Mutating a minibinder against an EFTu/EF1A C-terminal domain-containing protein

The target is a translation elongation factor EFTu/EF1A C-terminal domain-containing protein from Gammaproteobacteria.

Target sequence: MPVEDKWYSIKVEAIVSLLPASESGRVNGITSGYRPNHNFGGPENVEMRMGQITVQNNEWITPGESKPVKIHFIMPDGYVVDLFPGLIWRIQEGGNLVGSGKITKLISSDVPVN

Starting binder sequence: MGKLLKEFLEKIKKKYGGVDFEKMEPELFIAALEYFIDKLEKMPDGPNVKKRNQLIKELKEELEKVKAQ

Backbone model:
Amino acid sequence: MPVEDKWYSIKVEAIVSLLPASESGRVNGITSGYRPNHNFGGPENVEMRMGQITVQNNEWITPGESKPVKIHFIMPDGYVVDLFPGLIWRIQEGGNLVGSGKITKLISSDVPVN
Amino acid sequence: MGKLLKEFLEKIKKKYGGVDFEKMEPELFIAALEYFIDKLEKMPDGPNVKKRNQLIKELKEELEKVKAQ
Repeated sequence: MPVEDKWYSIKVEAIVSLLPASESGRVNGITSGYRPNHNFGGPENVEMRMGQITVQNNEWITPGESKPVKIHFIMPDGYVVDLFPGLIWRIQEGGNLVGSGKITKLISSDVPVN
Repeated sequence: MGKLLKEFLEKIKKKYGGVDFEKMEPELFIAALEYFIDKLEKMPDGPNVKKRNQLIKELKEELEKVKAQ
């Protein structure tokens, strides 16, 4: 949900890894346009961030695979997460862990929207 | 590693939960240090400007140390 203040646009390159289906229960892969919950805290963290994933060459990532992606995060002011190379975060659907991401490069950051 | 930098990295580690600077690939660690320097240098001056400037100094020193490896 947007707040009434500024929004920040952050684009990164990352490696996204999906857990095996036996661990997550997710049997289908993901591809460009996927918008999971991004959790930059630990397993107890409930503050999720939204970010759309674009898989390189619009390939699919199937359970158990890791592939390079670009991710476009939009975060309201006051809730911006510092995204830096080497950061690993949890990728979830609701509270269900489905994979992880690892930042490899910061493409652009701190672009106000609105 | 300087005291302010050590404290800063521990705070980041606690805040985000998914980072281990000690095990990070040197190239990624260099990029992370550069990110932190750039972000801190772009912050407006405030009541903690002396502490921020000291942290930037420590970040630059660590960056040079890692690059020399």

All structures and binding outcomes here are computed predictions, not laboratory measurements.

Trial 1. With the starting binder as the baseline, what does Lys15→Glu/Phe36→Val do?

Result: Computed binding goes down sharply. In the baseline, Lys15 in the first helix grazes target Phe40 and Gly41, while Phe36 in the second rests against target Phe84. The mutant cannot be placed reliably. Losing the aromatic ring is a plausible cause, but the charge reversal may contribute.

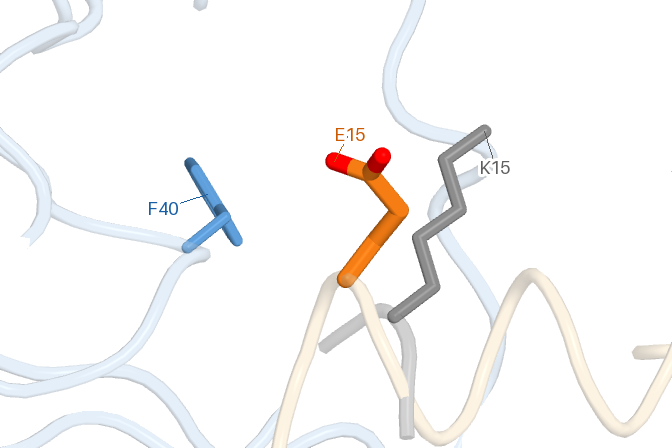
Lys15→Glu near target Phe40, with the old side chain gray, the new one orange and target residues blue. The close-ups each come from a single predicted structure, whose polar contacts are dashed; some don't hold up in repeat predictions, and the text doesn't count them.

Trial 2. How does Ala32→Val fare?

Result: It is predicted to be very damaging. Ala32, in the second helix, lightly brushes target Phe84 and Pro85, and with valine the binding arrangement becomes uncertain. A branched side chain may crowd this spot or strain the helix.

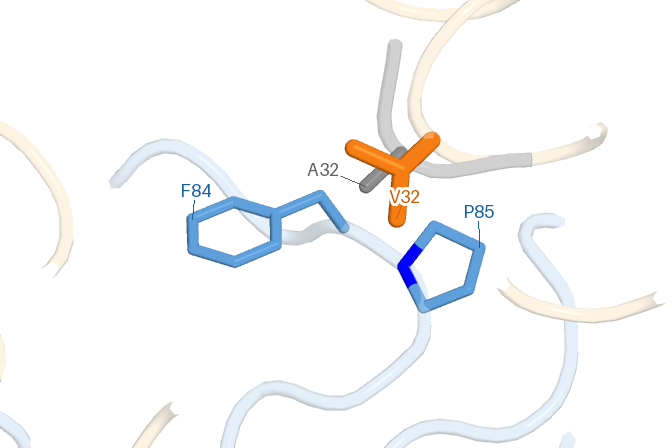
Ala32→Val with target Phe84 and Pro85.

Trial 3. What follows from Ile12→Met?

Result: The mutation is predicted to be tolerated, with no gain, so the baseline stays. Ile12 reaches from the first helix to target Phe84, whereas methionine makes no consistent target contact. That contact seems dispensable.

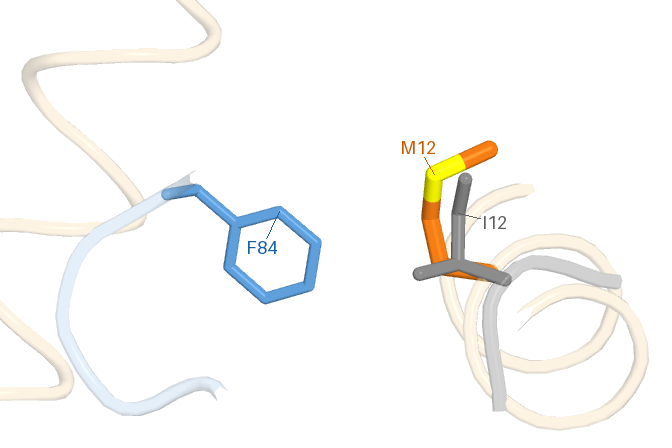
Ile12→Met with target Phe84.

Trial 4. What happens with Phe36→Met?

Result: Predicted affinity falls steeply. No dependable binding arrangement emerges once the ring against target Phe84 is gone. Methionine is hydrophobic too, so the position probably needs a broad, rigid ring.

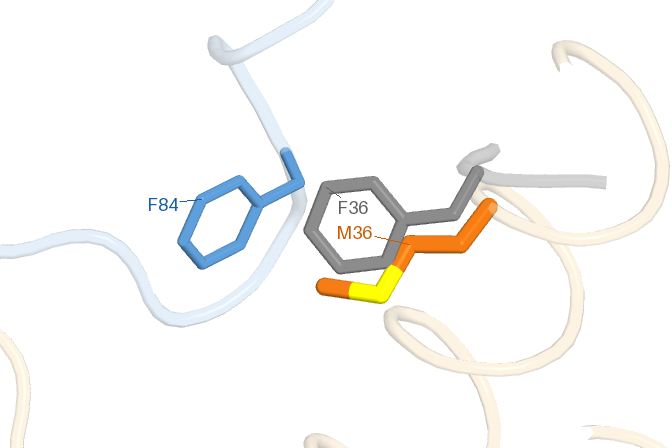
Phe36→Met with target Phe84.

Trial 5. What is the effect of Val19→Gly/Leu28→Met?

Result: The pair is expected to reduce affinity. Val19, in the loop between the first two helices, touches target Phe84, and Leu28, in the second helix, meets target Thr104. The mutant's placement is uncertain. Glycine removes a hydrophobic side chain and both mutations add flexibility, so either could be responsible.

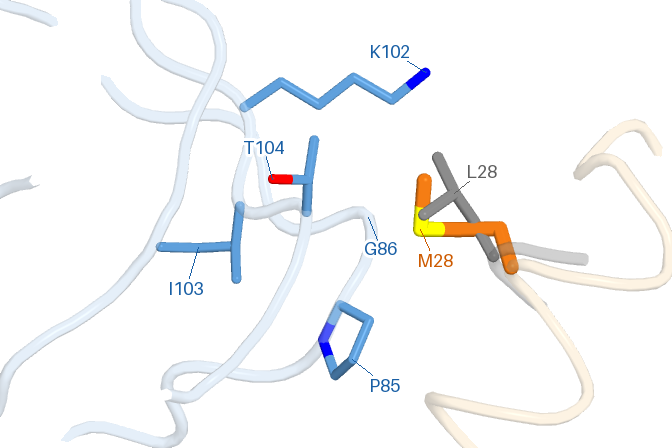
Leu28→Met with target Pro85, Gly86, Lys102, Ile103 and Thr104.

Trial 6. How does Phe36→Tyr compare with the baseline?

Result: Computed binding is about the same, and the mutation is not kept. Tyrosine preserves the contact with target Phe84 and adds packing and a hydrogen bond with target Asp82, while binder Lys39 stops pressing against that aspartate. Retaining the six-membered ring seems to be what matters.

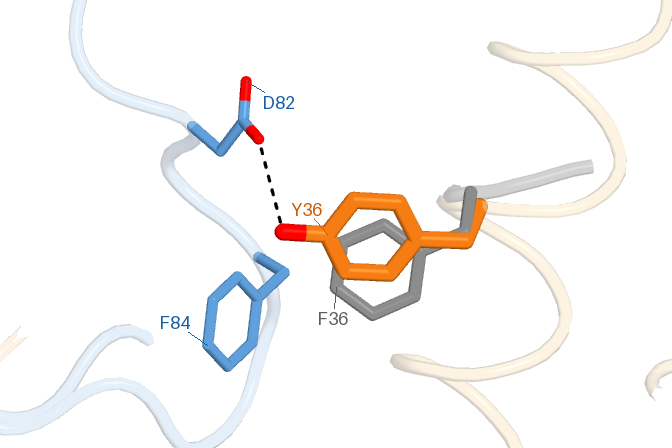
Phe36→Tyr with target Asp82 and Phe84.

Trial 7. What comes of Ile12→Thr/Ala32→Leu?

Result: The modelled interface deteriorates. Thr12 still meets target Phe84, and Leu32 sits more fully against target Phe84 and Pro85 than alanine does. Binder Tyr35 gains target Pro85, while binder Lys39 loses its packing against target Asp82. The contacts give no clear explanation, although the earlier valine result also suggests limited room at position 32.

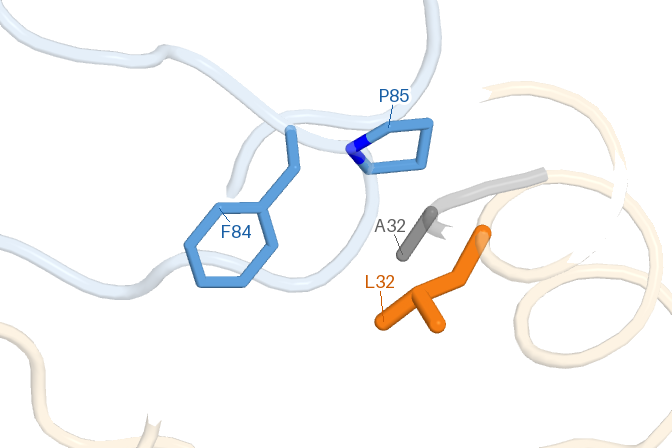
Ala32→Leu with target Phe84 and Pro85.

Trial 8. What does Lys39→Glu do?

Result: It is expected to reduce affinity greatly. Lys39, in the second helix, forms a salt bridge with target Asp82, and the glutamate mutant cannot be positioned reliably. The swap probably turns attraction into repulsion.

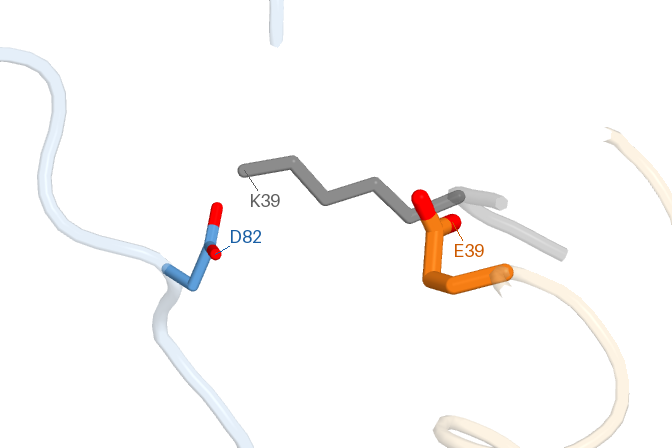
Lys39→Glu with target Asp82.

Trial 9. How does Ala31→Asn/Asp38→Ser fare?

Result: The pair is predicted to be advantageous and becomes the baseline. Both positions lie in the second helix. Asn31 keeps alanine's contact with target Pro85 and adds a hydrogen bond to the backbone of target Thr104, whereas neither residue at 38 steadily touches the target.

Binder Ala32 and Tyr35 settle against target Pro85, and binder Leu28 reaches target Lys102. Binder Tyr16 and Lys39 lose packing against target Val81 and Asp82, respectively, and binder Gly18 loses its backbone hydrogen bond to target Ile88. The asparagine bond is an appealing explanation, but removing the charge at 38 may also help.

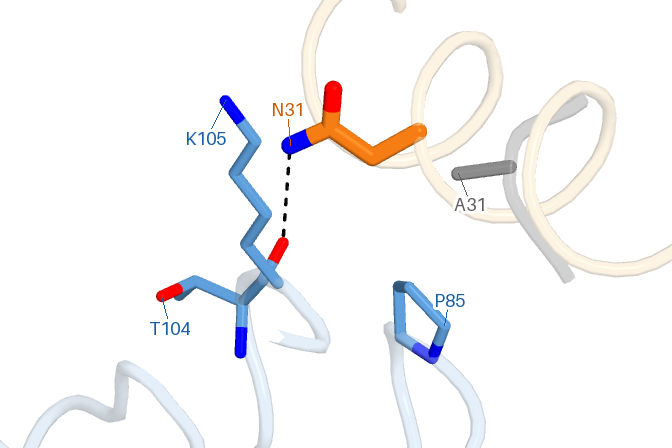
Ala31→Asn with target Pro85, Thr104 and Lys105.

Trial 10. What happens with Tyr16→Leu/Phe36→His?

Result: Predicted affinity falls a long way. Leu16, in the binder's loop, touches target Phe84 and Leu87 as tyrosine does, but His36 trades the Phe84 contact for a hydrogen bond to the backbone of target Leu83. The binder shifts, breaking the hydrogen bonds from its Asn31 and Tyr35 to target Thr104 and Asp82. A smaller, more polar ring at 36 may be inadequate, though Leu16 could share responsibility.

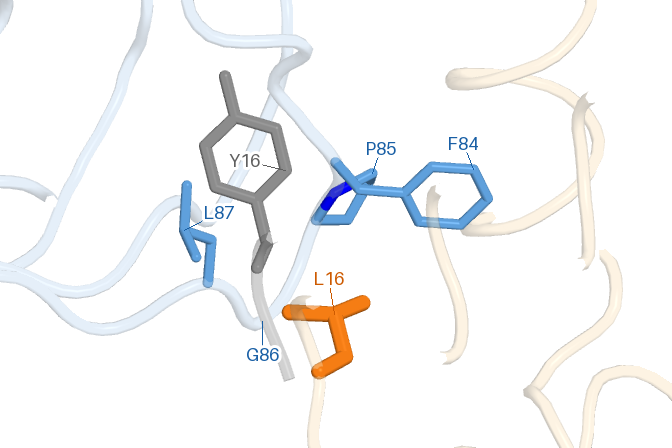
Tyr16→Leu with target Phe84, Pro85, Gly86 and Leu87, the old binder overlaid on the new pose.

Trial 11. What is the effect of Leu28→Ile/Lys42→Arg?

Result: The modelled interface improves, and both mutations join the baseline. Ile28 keeps target Pro85 and Thr104 but gives up leucine's contacts with target Gly86 and Lys102. Binder Glu25 now forms a salt bridge with Lys102, and binder Asn31 reaches target Lys105. Arg42, farther along the second helix, touches target Val113 as lysine does. Isoleucine may leave room for the salt bridge, but neither mutation is tested alone.

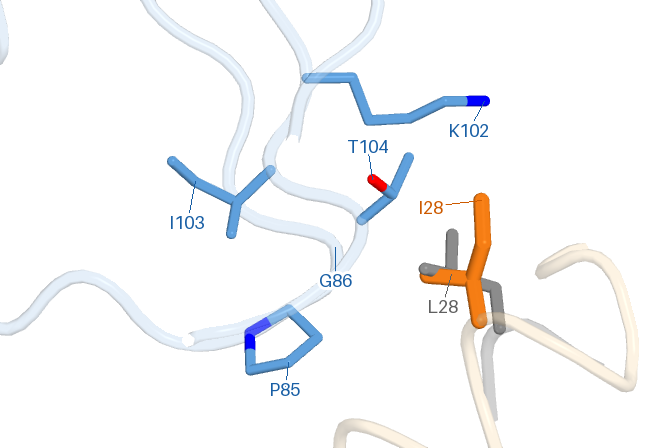
Leu28→Ile with target Pro85, Gly86, Lys102, Ile103 and Thr104.

Trial 12. What follows from Ile28→Thr/Arg42→Lys?

Result: Computed binding goes down markedly. Thr28 retains target Pro85 but loses target Thr104, and Lys42 no longer holds target Val113. Binder Asn31 and Tyr35 also lose target Lys105 and Asp82, respectively. Since earlier baselines carry Lys42, the smaller, more polar threonine is the likelier cause.

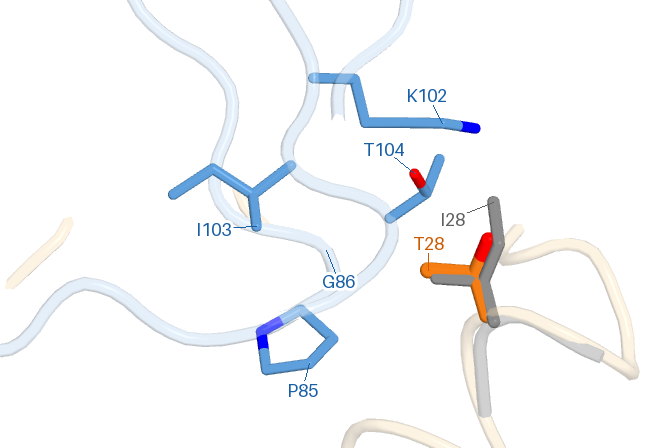
Ile28→Thr with target Pro85, Gly86, Lys102, Ile103 and Thr104.

Trial 13. What does Val19→Trp do?

Result: It is expected to enhance affinity and is carried forward. Tryptophan keeps valine's contact with target Phe84, extends over target Gly86 and hydrogen-bonds to the backbone of target Pro85. Its broad ring and NH donor probably suit a surface where glycine leaves the backbone accessible. The predicted gain comes despite binder Met24 losing target Gly86 and binder Tyr35 losing target Asp82.

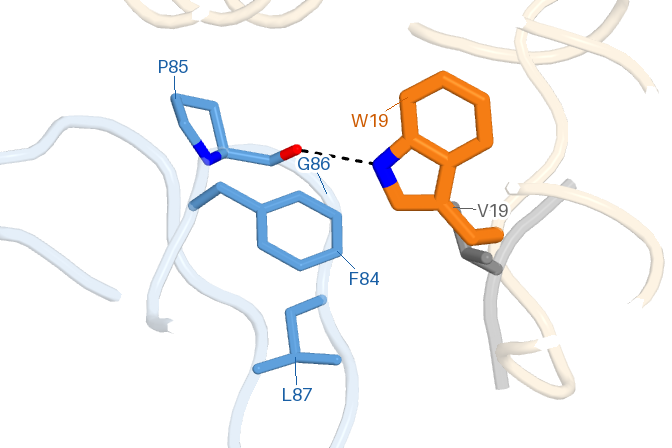
Val19→Trp with target Phe84, Pro85, Gly86 and Leu87.

Trial 14. How does Lys39→Arg/Pro44→Ala fare?

Result: The pair is predicted to be tolerated, leaving the baseline unchanged. Lys39 by now only skims target Asp82 and Val113, and arginine does likewise with the same charge. Position 44, in the loop after the second helix, exchanges a faint contact with target Val113 for one with target Asn114. Both positions appear peripheral here.

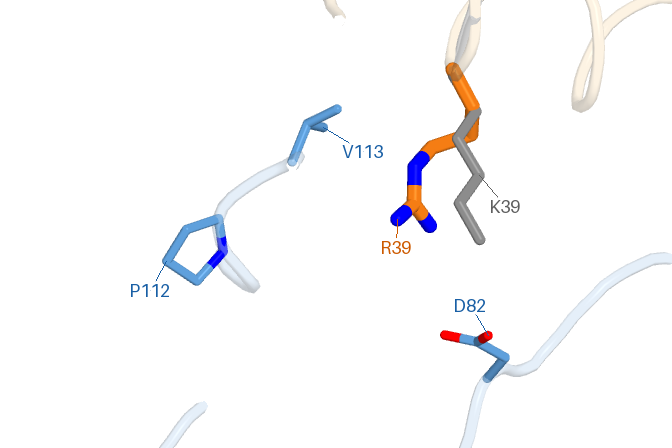
Lys39→Arg with target Asp82, Pro112 and Val113.

Trial 15. What comes of Glu25→Arg/Asn31→Asp?

Result: Predicted affinity falls heavily. Arg25, in the loop before the second helix, loses the salt bridge and brings positive charge near target Lys102. Asp31 keeps target Pro85 but loses target Lys105 and the bond to the target's Thr104 backbone, perhaps because it lacks asparagine's amide donor. Binder Met43 also loses target Val113. Either mutation could explain the drop.

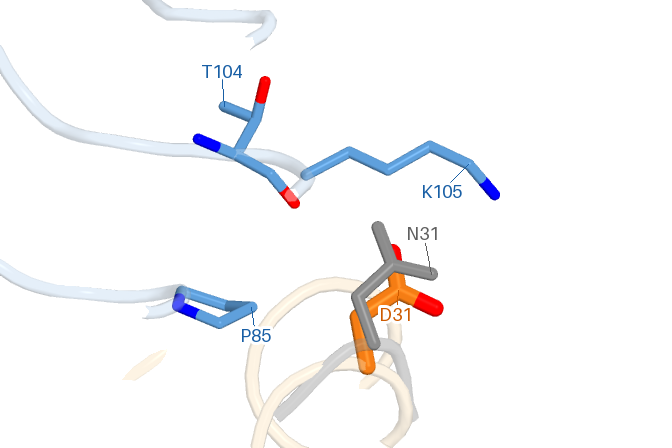
Asn31→Asp with target Pro85, Thr104 and Lys105.

Trial 16. What happens with Asn31→Leu?

Result: The modelled interface deteriorates badly. Leucine still touches target Pro85, but the Thr104 backbone bond and Lys105 contact disappear, and binder Arg42 and Met43 lose target Val113. Leucine is similar in size to asparagine, so this single mutation suggests that the amide is important.

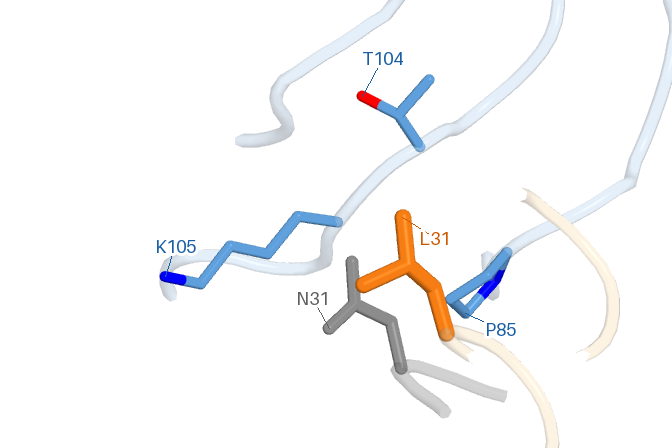
Asn31→Leu with target Pro85, Thr104 and Lys105.

The best design overall comes from trial 13 and carries Val19→Trp/Leu28→Ile/Ala31→Asn/Asp38→Ser/Lys42→Arg. Its interface is confidently modelled, and its computed binding is far better than the starting binder's.

Final binder sequence: MGKLLKEFLEKIKKKYGGWDFEKMEPEIFINALEYFISKLERMPDGPNVKKRNQLIKELKEELEKVKAQ

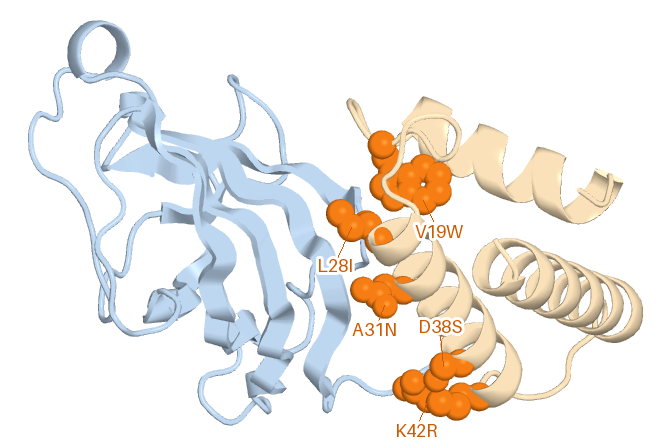
The final complex, with the target pale blue, the binder pale orange and side chains that differ from the start as orange spheres.

The predictions favor a binder that covers the target's Phe84 and Pro85 loop with hydrophobic side chains and hydrogen-bonds to the nearby backbone. On the binder, that means tryptophan at 19, isoleucine at 28, a small alanine at 32 and phenylalanine or tyrosine at 36, supported by Tyr16 and Tyr35. Binder Asn31 supplies the bond to target Thr104, binder Glu25 pairs with target Lys102, and binder Arg42 and Met43 rest against target Val113.

The predictions argue against losing the six-membered ring at binder position 36, replacing the amide at 31, enlarging 32 or putting an acid at 39 near target Asp82. Glycine at 19, threonine at 28 and arginine at 25 also look unfavorable, though each is tested only alongside another mutation.